# Minibinder variants against a winged helix-turn-helix protein

The target was a winged helix-turn-helix domain-containing protein from Actinomycetota.

Target sequence: MTDFLQDQLQAMAARLKELKPLHEEYLKLERAKAALEGLDTPAKRGPGRPRGSASSGSGNGRRRRRRQGGTRAQQALAAVRQQPGVSVRELSEKLGVKHPNYMYRVMNELEGDGAVKKEGRGYVAA

Starting binder sequence: SPRRRLMRMLRRIMRVYASEGATFEEAARMVKSIVAEKSPELERGFRKFMEDEERAEAFIEDYEEARKEGDKEQMLESLMDMLDIIDSQ

Modelled complex:
Amino acid sequence: MTDFLQDQLQAMAARLKELKPLHEEYLKLERAKAALEGLDTPAKRGPGRPRGSASSGSGNGRRRRRRQGGTRAQQALAAVRQQPGVSVRELSEKLGVKHPNYMYRVMNELEGDGAVKKEGRGYVAA
Amino acid sequence: SPRRRLMRMLRRIMRVYASEGATFEEAARMVKSIVAEKSPELERGFRKFMEDEERAEAFIEDYEEARKEGDKEQMLESLMDMLDIIDSQ
């Protein structure tokens, strides 16, 4: 096998490595485009997905969480009142919330309602 | 409304991204691209979400841990929480 052929194989391998992440993103974009095309006929959304699917029938699990999440918002507000300046991480620990991303959404809702105000890295009652 | 329809579309796209194992960066880039084109209000919400560096870092860390574990349901929940925050700005 010639040195020239080995050099060409190495160059092709390097180029493929550069292209791989772009190709992966292209595939994701293609699927997103298909999802967007499905939105132009909302009445047809049901036939491809059974009504029994929790994500389609009630919207998503967030709507059920949101219905019960009023309790989490009430618990978070009470904790802020007891400890002005409490952080999201501290709130997550106090309330047993495993994922801080959820608590950030709860606090954003409370802030939007005017119940809390962000001060520094923590929250105070508004 | 056009905003509510756009948010439904974004949520469907994020479901695809989570199911495909997309990184947080890939998912956030797609959201940014769409809102920059379609909605100045949602684009401002996206910018405000990302400018809160502590929150953005917490989202990235939690999402990427779920992705490492193959927990696609938690990946999707994190993306939905991000979209809710963007929509509320």
């Amino acid at each position: 096998m010639t040195d020239f052929l080995q050099d060409q194989l190495q160059a092709m391998a390097a180029r493929l490595k550069e292209l791989k992440p772009l190709h992966e993103e292209y595939l994701k974009l293609e699927r997103a485009k298909a999802a967007l095309e499905g939105l132009d006929t909302p009445a047809k959304r049901g036939p491809g997905r059974p009504r029994g699917s929790a994500s389609s029938g009630s919207g998503n699990g967030r709507r059920r969480r949101r219905r019960q999440g009023g309790t989490r918002a009430q618990q978070a507000l009470a904790a802020v009142r007891q400890q002005p300046g409490v952080s999201v991480r501290e709130l997550s620990e106090k309330l047993g919330v495993k994922h801080p991303n959820y608590m950030y959404r709860v606090m954003n809702e409370l802030e939007g309602d005017g119940a809390v105000k962000k001060e520094g890295r923590g929250y105070v009652a508004a | 409304s056009p905003r509510r329809r756009l948010m439904r579309m974004l949520r469907r796209i994020m479901r695809v991204y989570a199911s495909e194992g997309a990184t947080f960066e890939e998912a956030a880039r797609m959201v940014k691209s769409i809102v920059a084109e379609k909605s100045p209000e949602l684009e401002r919400g996206f910018r405000k979400f990302m400018e809160d560096e502590e929150r953005a870092e917490a989202f990235i860390e939690d999402y990427e841990e779920a992705r490492k574990e193959g927990d696609k349901e938690q990946m999707l929940e994190s993306l939905m929480d991000m979209l809710d925050i963007i929509d509320s700005q």

Every structure and every effect on binding described here came from computation, not experiment.

## 1. M30→I + F59→S

Carrying M30→I + F59→S, the binder was predicted to bind far worse than the starting design, which remained the baseline. M30 in helix 2 had rested against target L29, and F59 in helix 4 against target N101 and Y104. The variant could not be placed reliably on the target. Trading an aromatic ring for a small polar serine plausibly removed useful packing, but the two effects were not separated.

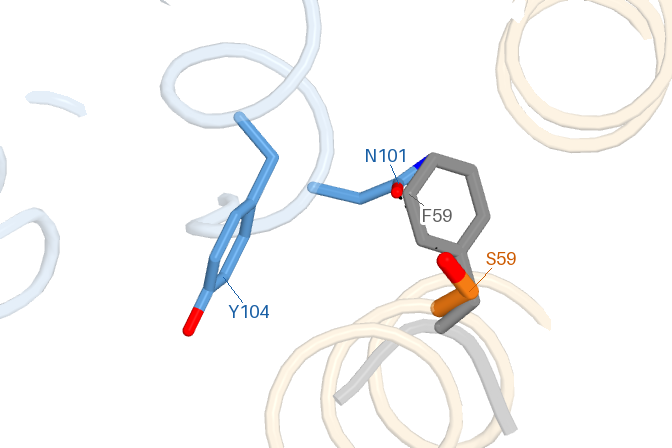
F59→S beside target N101 and Y104, with the old side chain in gray, the new one in orange and target residues in blue. In every panel, a dashed line is a polar contact in that particular model; some don't hold up in repeat predictions, and the text doesn't count them.

## 2. A22→Q + R55→T

Relative to the baseline, A22→Q + R55→T made the predicted interaction much weaker. The binder's loop residue A22 had touched target K28, while R55 in helix 4 had lain against target Y104. No dependable binding geometry emerged. Threonine may have been too short to cover the tyrosine ring, though the larger side chain at 22 could also have contributed.

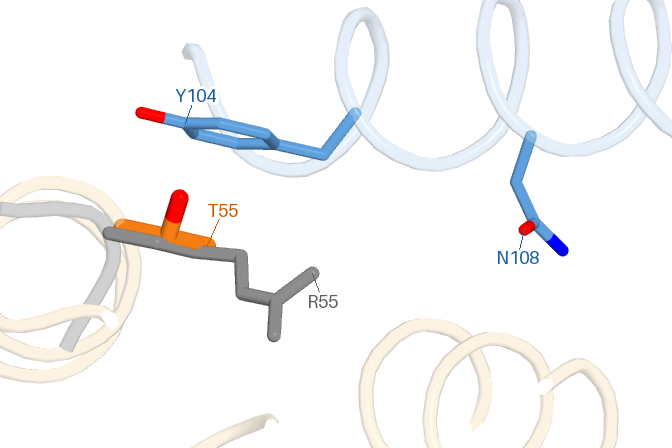
R55→T with target Y104 and N108.

## 3. E61→F + D84→Q

The E61→F + D84→Q variant was dropped, as it was computed to bind worse. E61 in helix 4 had only grazed target R89, whereas D84 in helix 5 had formed salt bridges with target R62 and R105. The new contacts were uncertain. Removing two acids that faced arginines may have reduced electrostatic attraction.

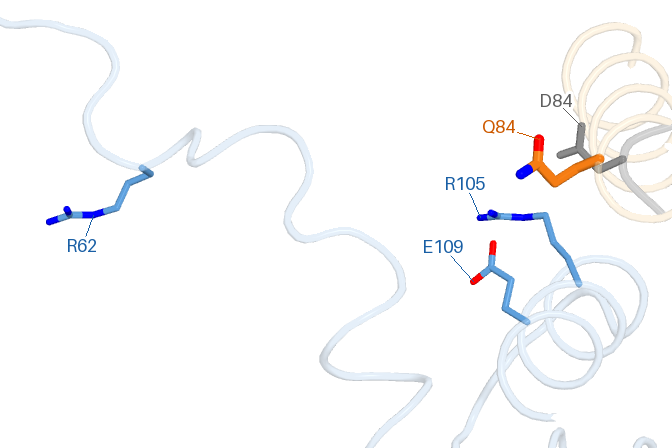
D84→Q with target R62, R105 and E109.

## 4. V16→D + E26→V

What V16→D + E26→V produced was weaker predicted binding, and neither mutation was kept. V16 in helix 1 had made marginal contact with target R31, and E26 in helix 2 had paired with target K28. Aspartate favors helices poorly and valine cannot form a salt bridge, but the modelled complex was too uncertain to show whether either mattered.

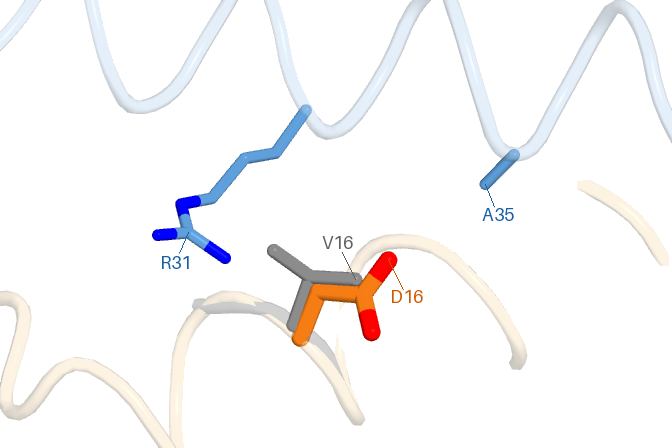
V16→D with target R31 and A35, the variant overlaid on the earlier design's pose.

## 5. I85→L

The I85→L variant was set against the baseline, and its predicted binding was inferior. I85 in helix 5 had nestled against target Y104, R105 and N108; with leucine, no clear arrangement was found. The two side chains share size and hydrophobicity but branch differently, which suggested that this site was sensitive to shape. Isoleucine stayed.

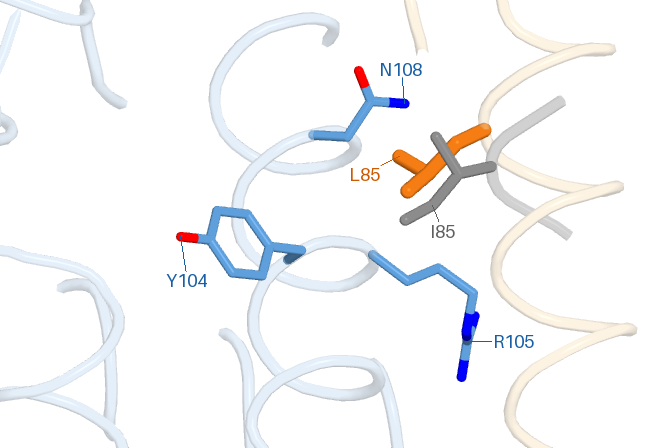
I85→L with target Y104, R105 and N108.

## 6. D81→N

With D81→N engineered in, the binder was predicted to be a far tighter partner, and it became the baseline. D81 in helix 5 had packed against target N101 and R105. Asparagine kept the R105 contact and hydrogen-bonded to N101. Nearby, binder D62 gained a hydrogen bond to the backbone of target N101, while binder D62 and Q74 both lost theirs to target H99.

An amide can donate a hydrogen bond, which a charged carboxylate cannot. The reorganized bonding around target N101 was probably worth more than a negative charge beside the arginine.

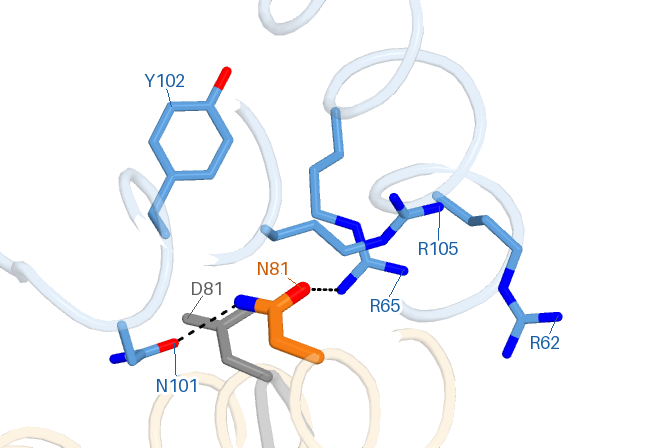
D81→N with target R62, R65, N101, Y102 and R105.

## 7. F59→L + N81→M

Carrying F59→L + N81→M, the binder was expected to bind far worse than the new baseline and was discarded. Binder F59 had contacted target N101 and Y104, and binder N81 had hydrogen-bonded to that same N101. The variant's position on the target was unresolved. Leucine lacks the flat ring and methionine the amide, so either could have undermined this patch.

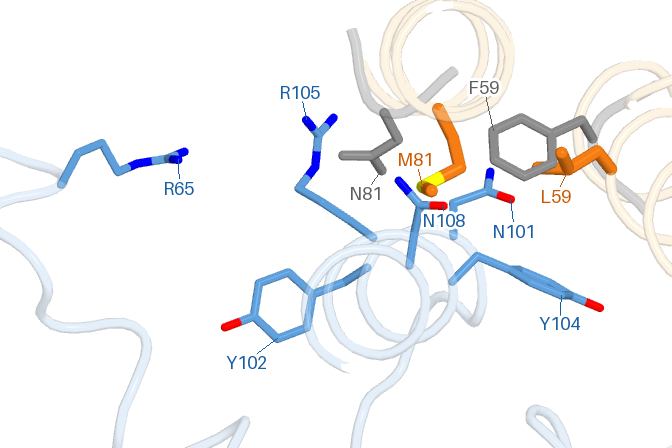
F59→L + N81→M with nearby target residues, including N101, Y104 and R105.

## 8. R29→L + D62→L

Relative to the baseline, R29→L + D62→L made the modelled interaction much weaker, and both were rejected. R29 in helix 2 had formed a salt bridge with target E25. D62 in helix 4 had touched target H99 and hydrogen-bonded to both the side chain and backbone of target N101. No trustworthy complex resulted, but leucine's inability to make these polar bonds was a likely cause.

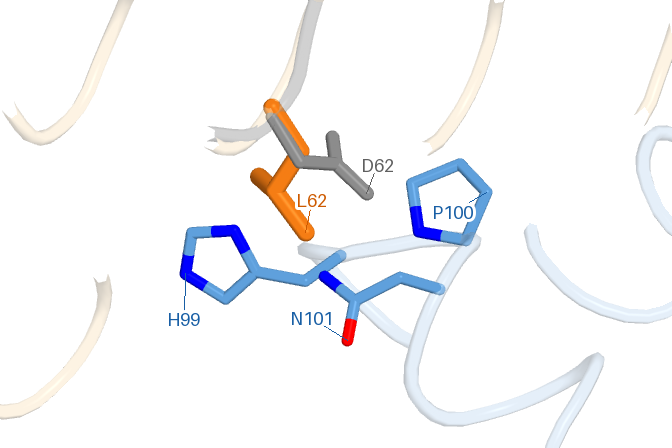
D62→L with target H99, P100 and N101, the variant overlaid on the earlier design's pose.

## 9. D84→N + I85→V

The D84→N + I85→V variant was dropped, with far worse predicted binding. In helix 5, N84 still lay against target R105 but lacked the aspartate's salt bridge. Binder I85 had touched target Y104 and N108, whereas the smaller valine touched R105 and N108. Binder Q89 gained a hydrogen bond to target N108, apparently too little to offset the lost charge pair, the lost tyrosine contact, or both.

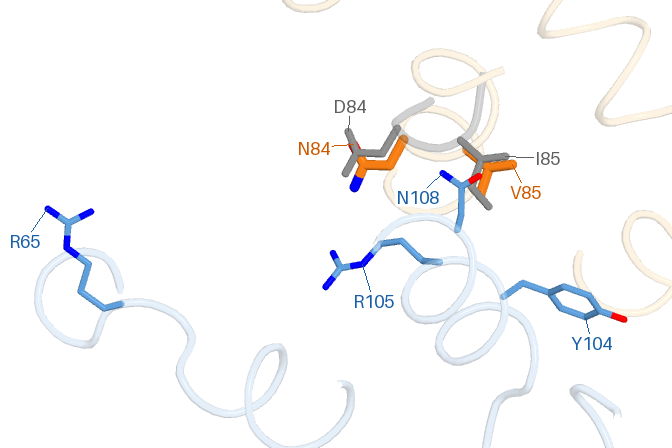
D84→N + I85→V with target R65, Y104, R105 and N108.

## 10. E26→K + I85→F

What E26→K + I85→F produced was much weaker computed binding, so the baseline stood. Binder E26 had paired with target K28 while sitting against the like-charged target E25, and lysine would reverse both relationships. Phenylalanine may have been too bulky for the place binder I85 had occupied against target Y104 and N108. Without a reliable structure, neither effect could be confirmed.

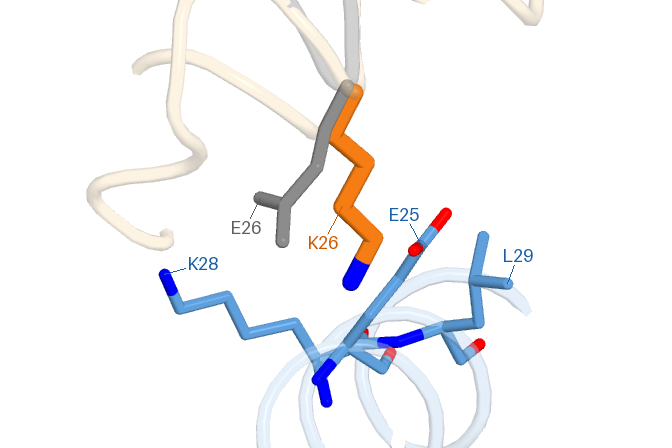
E26→K with target E25, K28 and L29, the variant overlaid on the earlier design's pose.

## 11. I13→L + D52→N

Set against the baseline, the I13→L + D52→N variant showed inferior predicted binding and was not kept. In helix 1, leucine preserved isoleucine's contact with target L36 and added one with target A32. The binder's loop residue D52 had formed a salt bridge with target K118, which asparagine scarcely touched. Losing that charge pair seemed the likelier cause, though this variant did not isolate it.

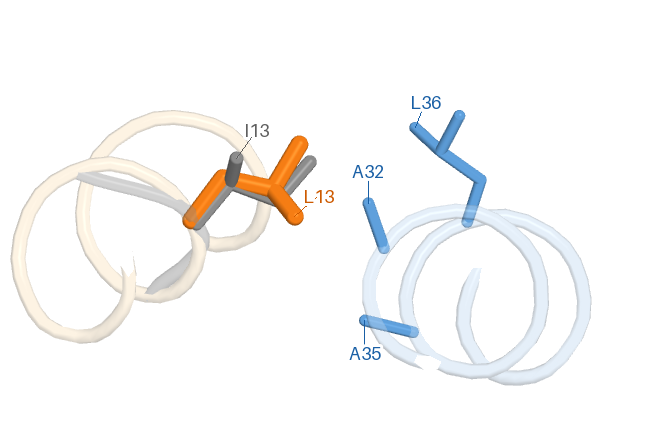
I13→L with target A32, A35 and L36, the old binder overlaid on the new pose.

## 12. Q74→I

With Q74→I introduced, the binder was predicted to be an essentially unchanged partner. Both side chains reached from helix 5 to lie against target H99. Since the baseline glutamine no longer hydrogen-bonded to that histidine, its amide was probably dispensable. Isoleucine offered no gain, and Q74 stayed.

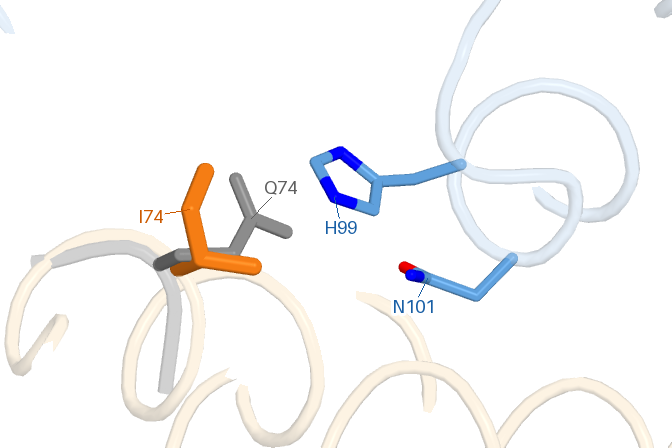
Q74→I with target H99 and N101.

## 13. D52→T

Carrying D52→T, the binder was modelled as binding worse than the baseline, so aspartate was retained. Threonine lost the salt bridge to target K118 and made no consistent target contact, although binder Q89 gained a hydrogen bond to target N108. This single mutation supported the inference that the loop benefited from a negative charge opposite the lysine.

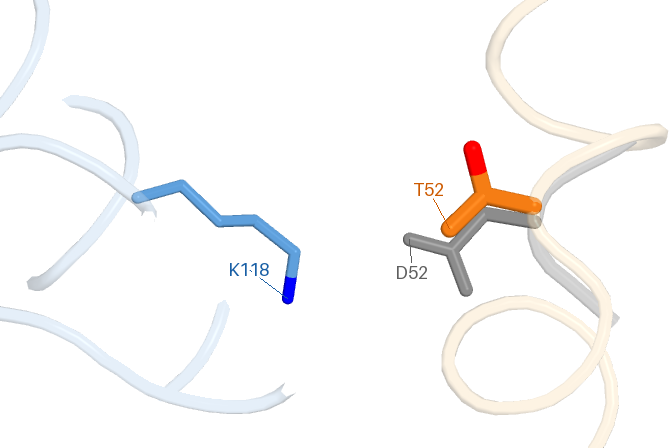
D52→T with target K118.

## 14. E26→Q + E54→D

Relative to the baseline, E26→Q + E54→D made the predicted interaction stronger, and both were carried forward. Binder Q26 gave up the salt bridge to target K28, now only brushing it, but no longer put a negative charge beside target E25. In helix 4, E54 had hardly engaged target R89, Y104 or R121, whereas the shorter aspartate formed a salt bridge with R121. Binder M9 also gained contact with target L39. The benefit could have come from reduced repulsion, the new contacts, or both.

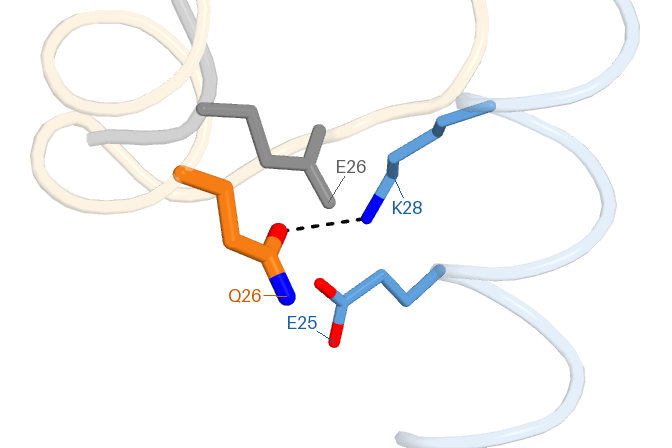
E26→Q with target E25 and K28.

## 15. F59→Y

The F59→Y variant was dropped because its predicted binding was far worse. Binder F59 had fitted against target N101 and Y104, and adding one hydroxyl left no convincing bound arrangement. The site may have had neither room nor a bonding partner for that group. Together with the paired serine and leucine variants, this suggested a narrow preference for phenylalanine.

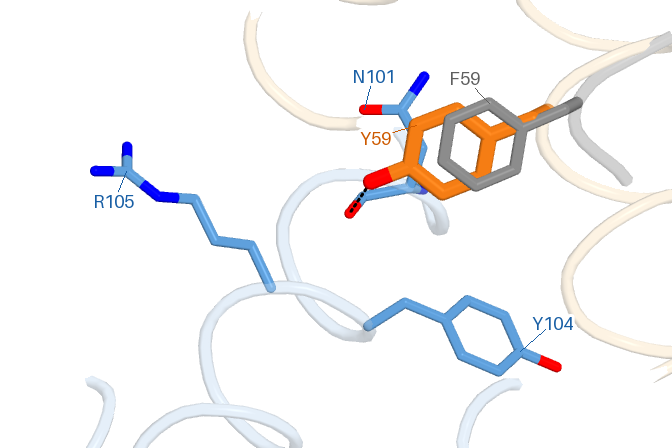
F59→Y with target N101, Y104 and R105.

## 16. I13→F

What I13→F produced was essentially unaltered predicted binding, and isoleucine stayed. Phenylalanine still met target L36, but the binder shifted: its M9 lost contact with target L36 and L39, and its V16 with target R31. That this cost so little suggested that these helix 1 contacts contributed only modestly, or that the larger ring compensated.

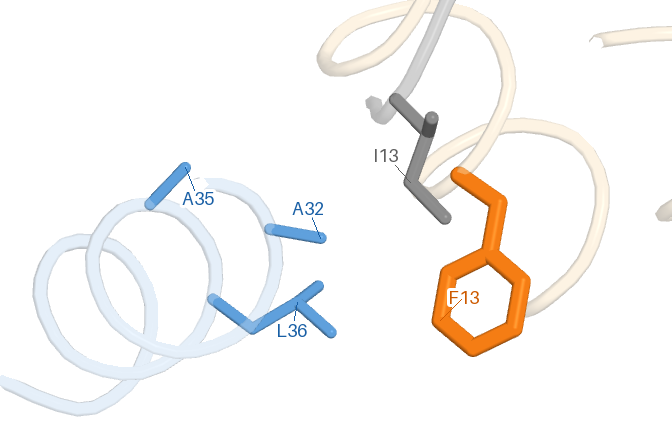
I13→F with target A32, A35 and L36.

## 17. E73→Q + S78→T

The E73→Q + S78→T variant was set against the baseline, and its computed binding was superior, so both helix 5 mutations were kept. Threonine preserved serine's hydrogen bond to target N101 and also packed against that residue, plausibly through its extra methyl group. Binder position 73 had no lasting target contact before or after, although an indirect effect of removing its charge could not be excluded.

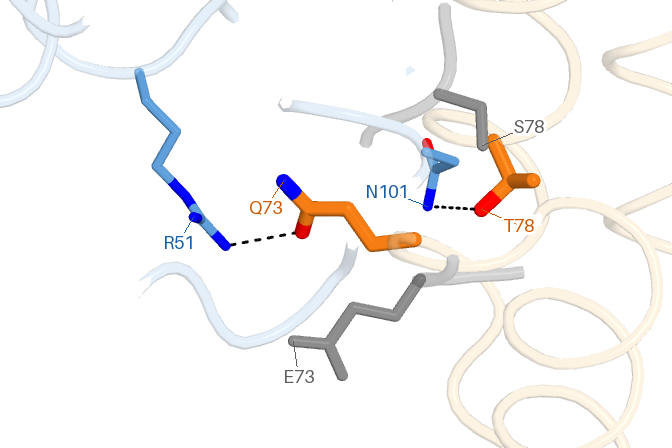
E73→Q + S78→T with target R51 and N101.

## Final design

The best design was variant 17, which carried E26→Q + E54→D + E73→Q + S78→T + D81→N. It was predicted to bind far better than the start, with a confidently modelled interface formed by binder helices 4 and 5 and loop residue D52.

Final binder sequence: SPRRRLMRMLRRIMRVYASEGATFEQAARMVKSIVAEKSPELERGFRKFMEDEDRAEAFIEDYEEARKEGDKQQMLETLMNMLDIIDSQ

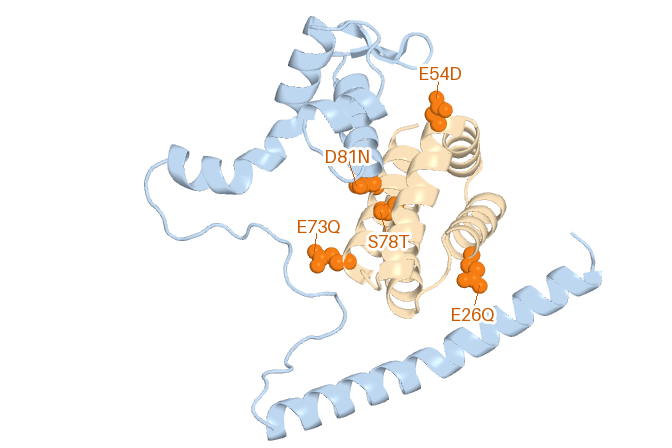
The whole final complex, with the target in pale blue, the binder in pale orange and side chains that differ from the start as orange spheres.

## What the predictions favored

The predictions favored a binder that surrounded target N101 with hydrogen-bonding side chains: aspartate at 62, threonine at 78 and asparagine at 81, which also bonded to target R105 in the final model. D81→N was the only gain traced to a single mutation. Beside this polar cluster, they favored closely fitted hydrophobic residues, with phenylalanine at 59 against target N101 and Y104, and isoleucine at 85 against target Y104, R105 and N108. Binder R55 and A58 added packing on target Y104, and binder S88 hydrogen-bonded to target N108.

Acidic side chains suited the surrounding basic residues, with binder D52, D54 and E61 pairing with target K118, R121 and R89, respectively. Binder position 74 tolerated isoleucine, and position 13 phenylalanine.

The clearest things to avoid were removing the charge at binder position 52 and making even conservative swaps at 59 or 85. Replacing binder D62 or neutralizing D84 also accompanied weaker predicted binding, although only in combination with other mutations.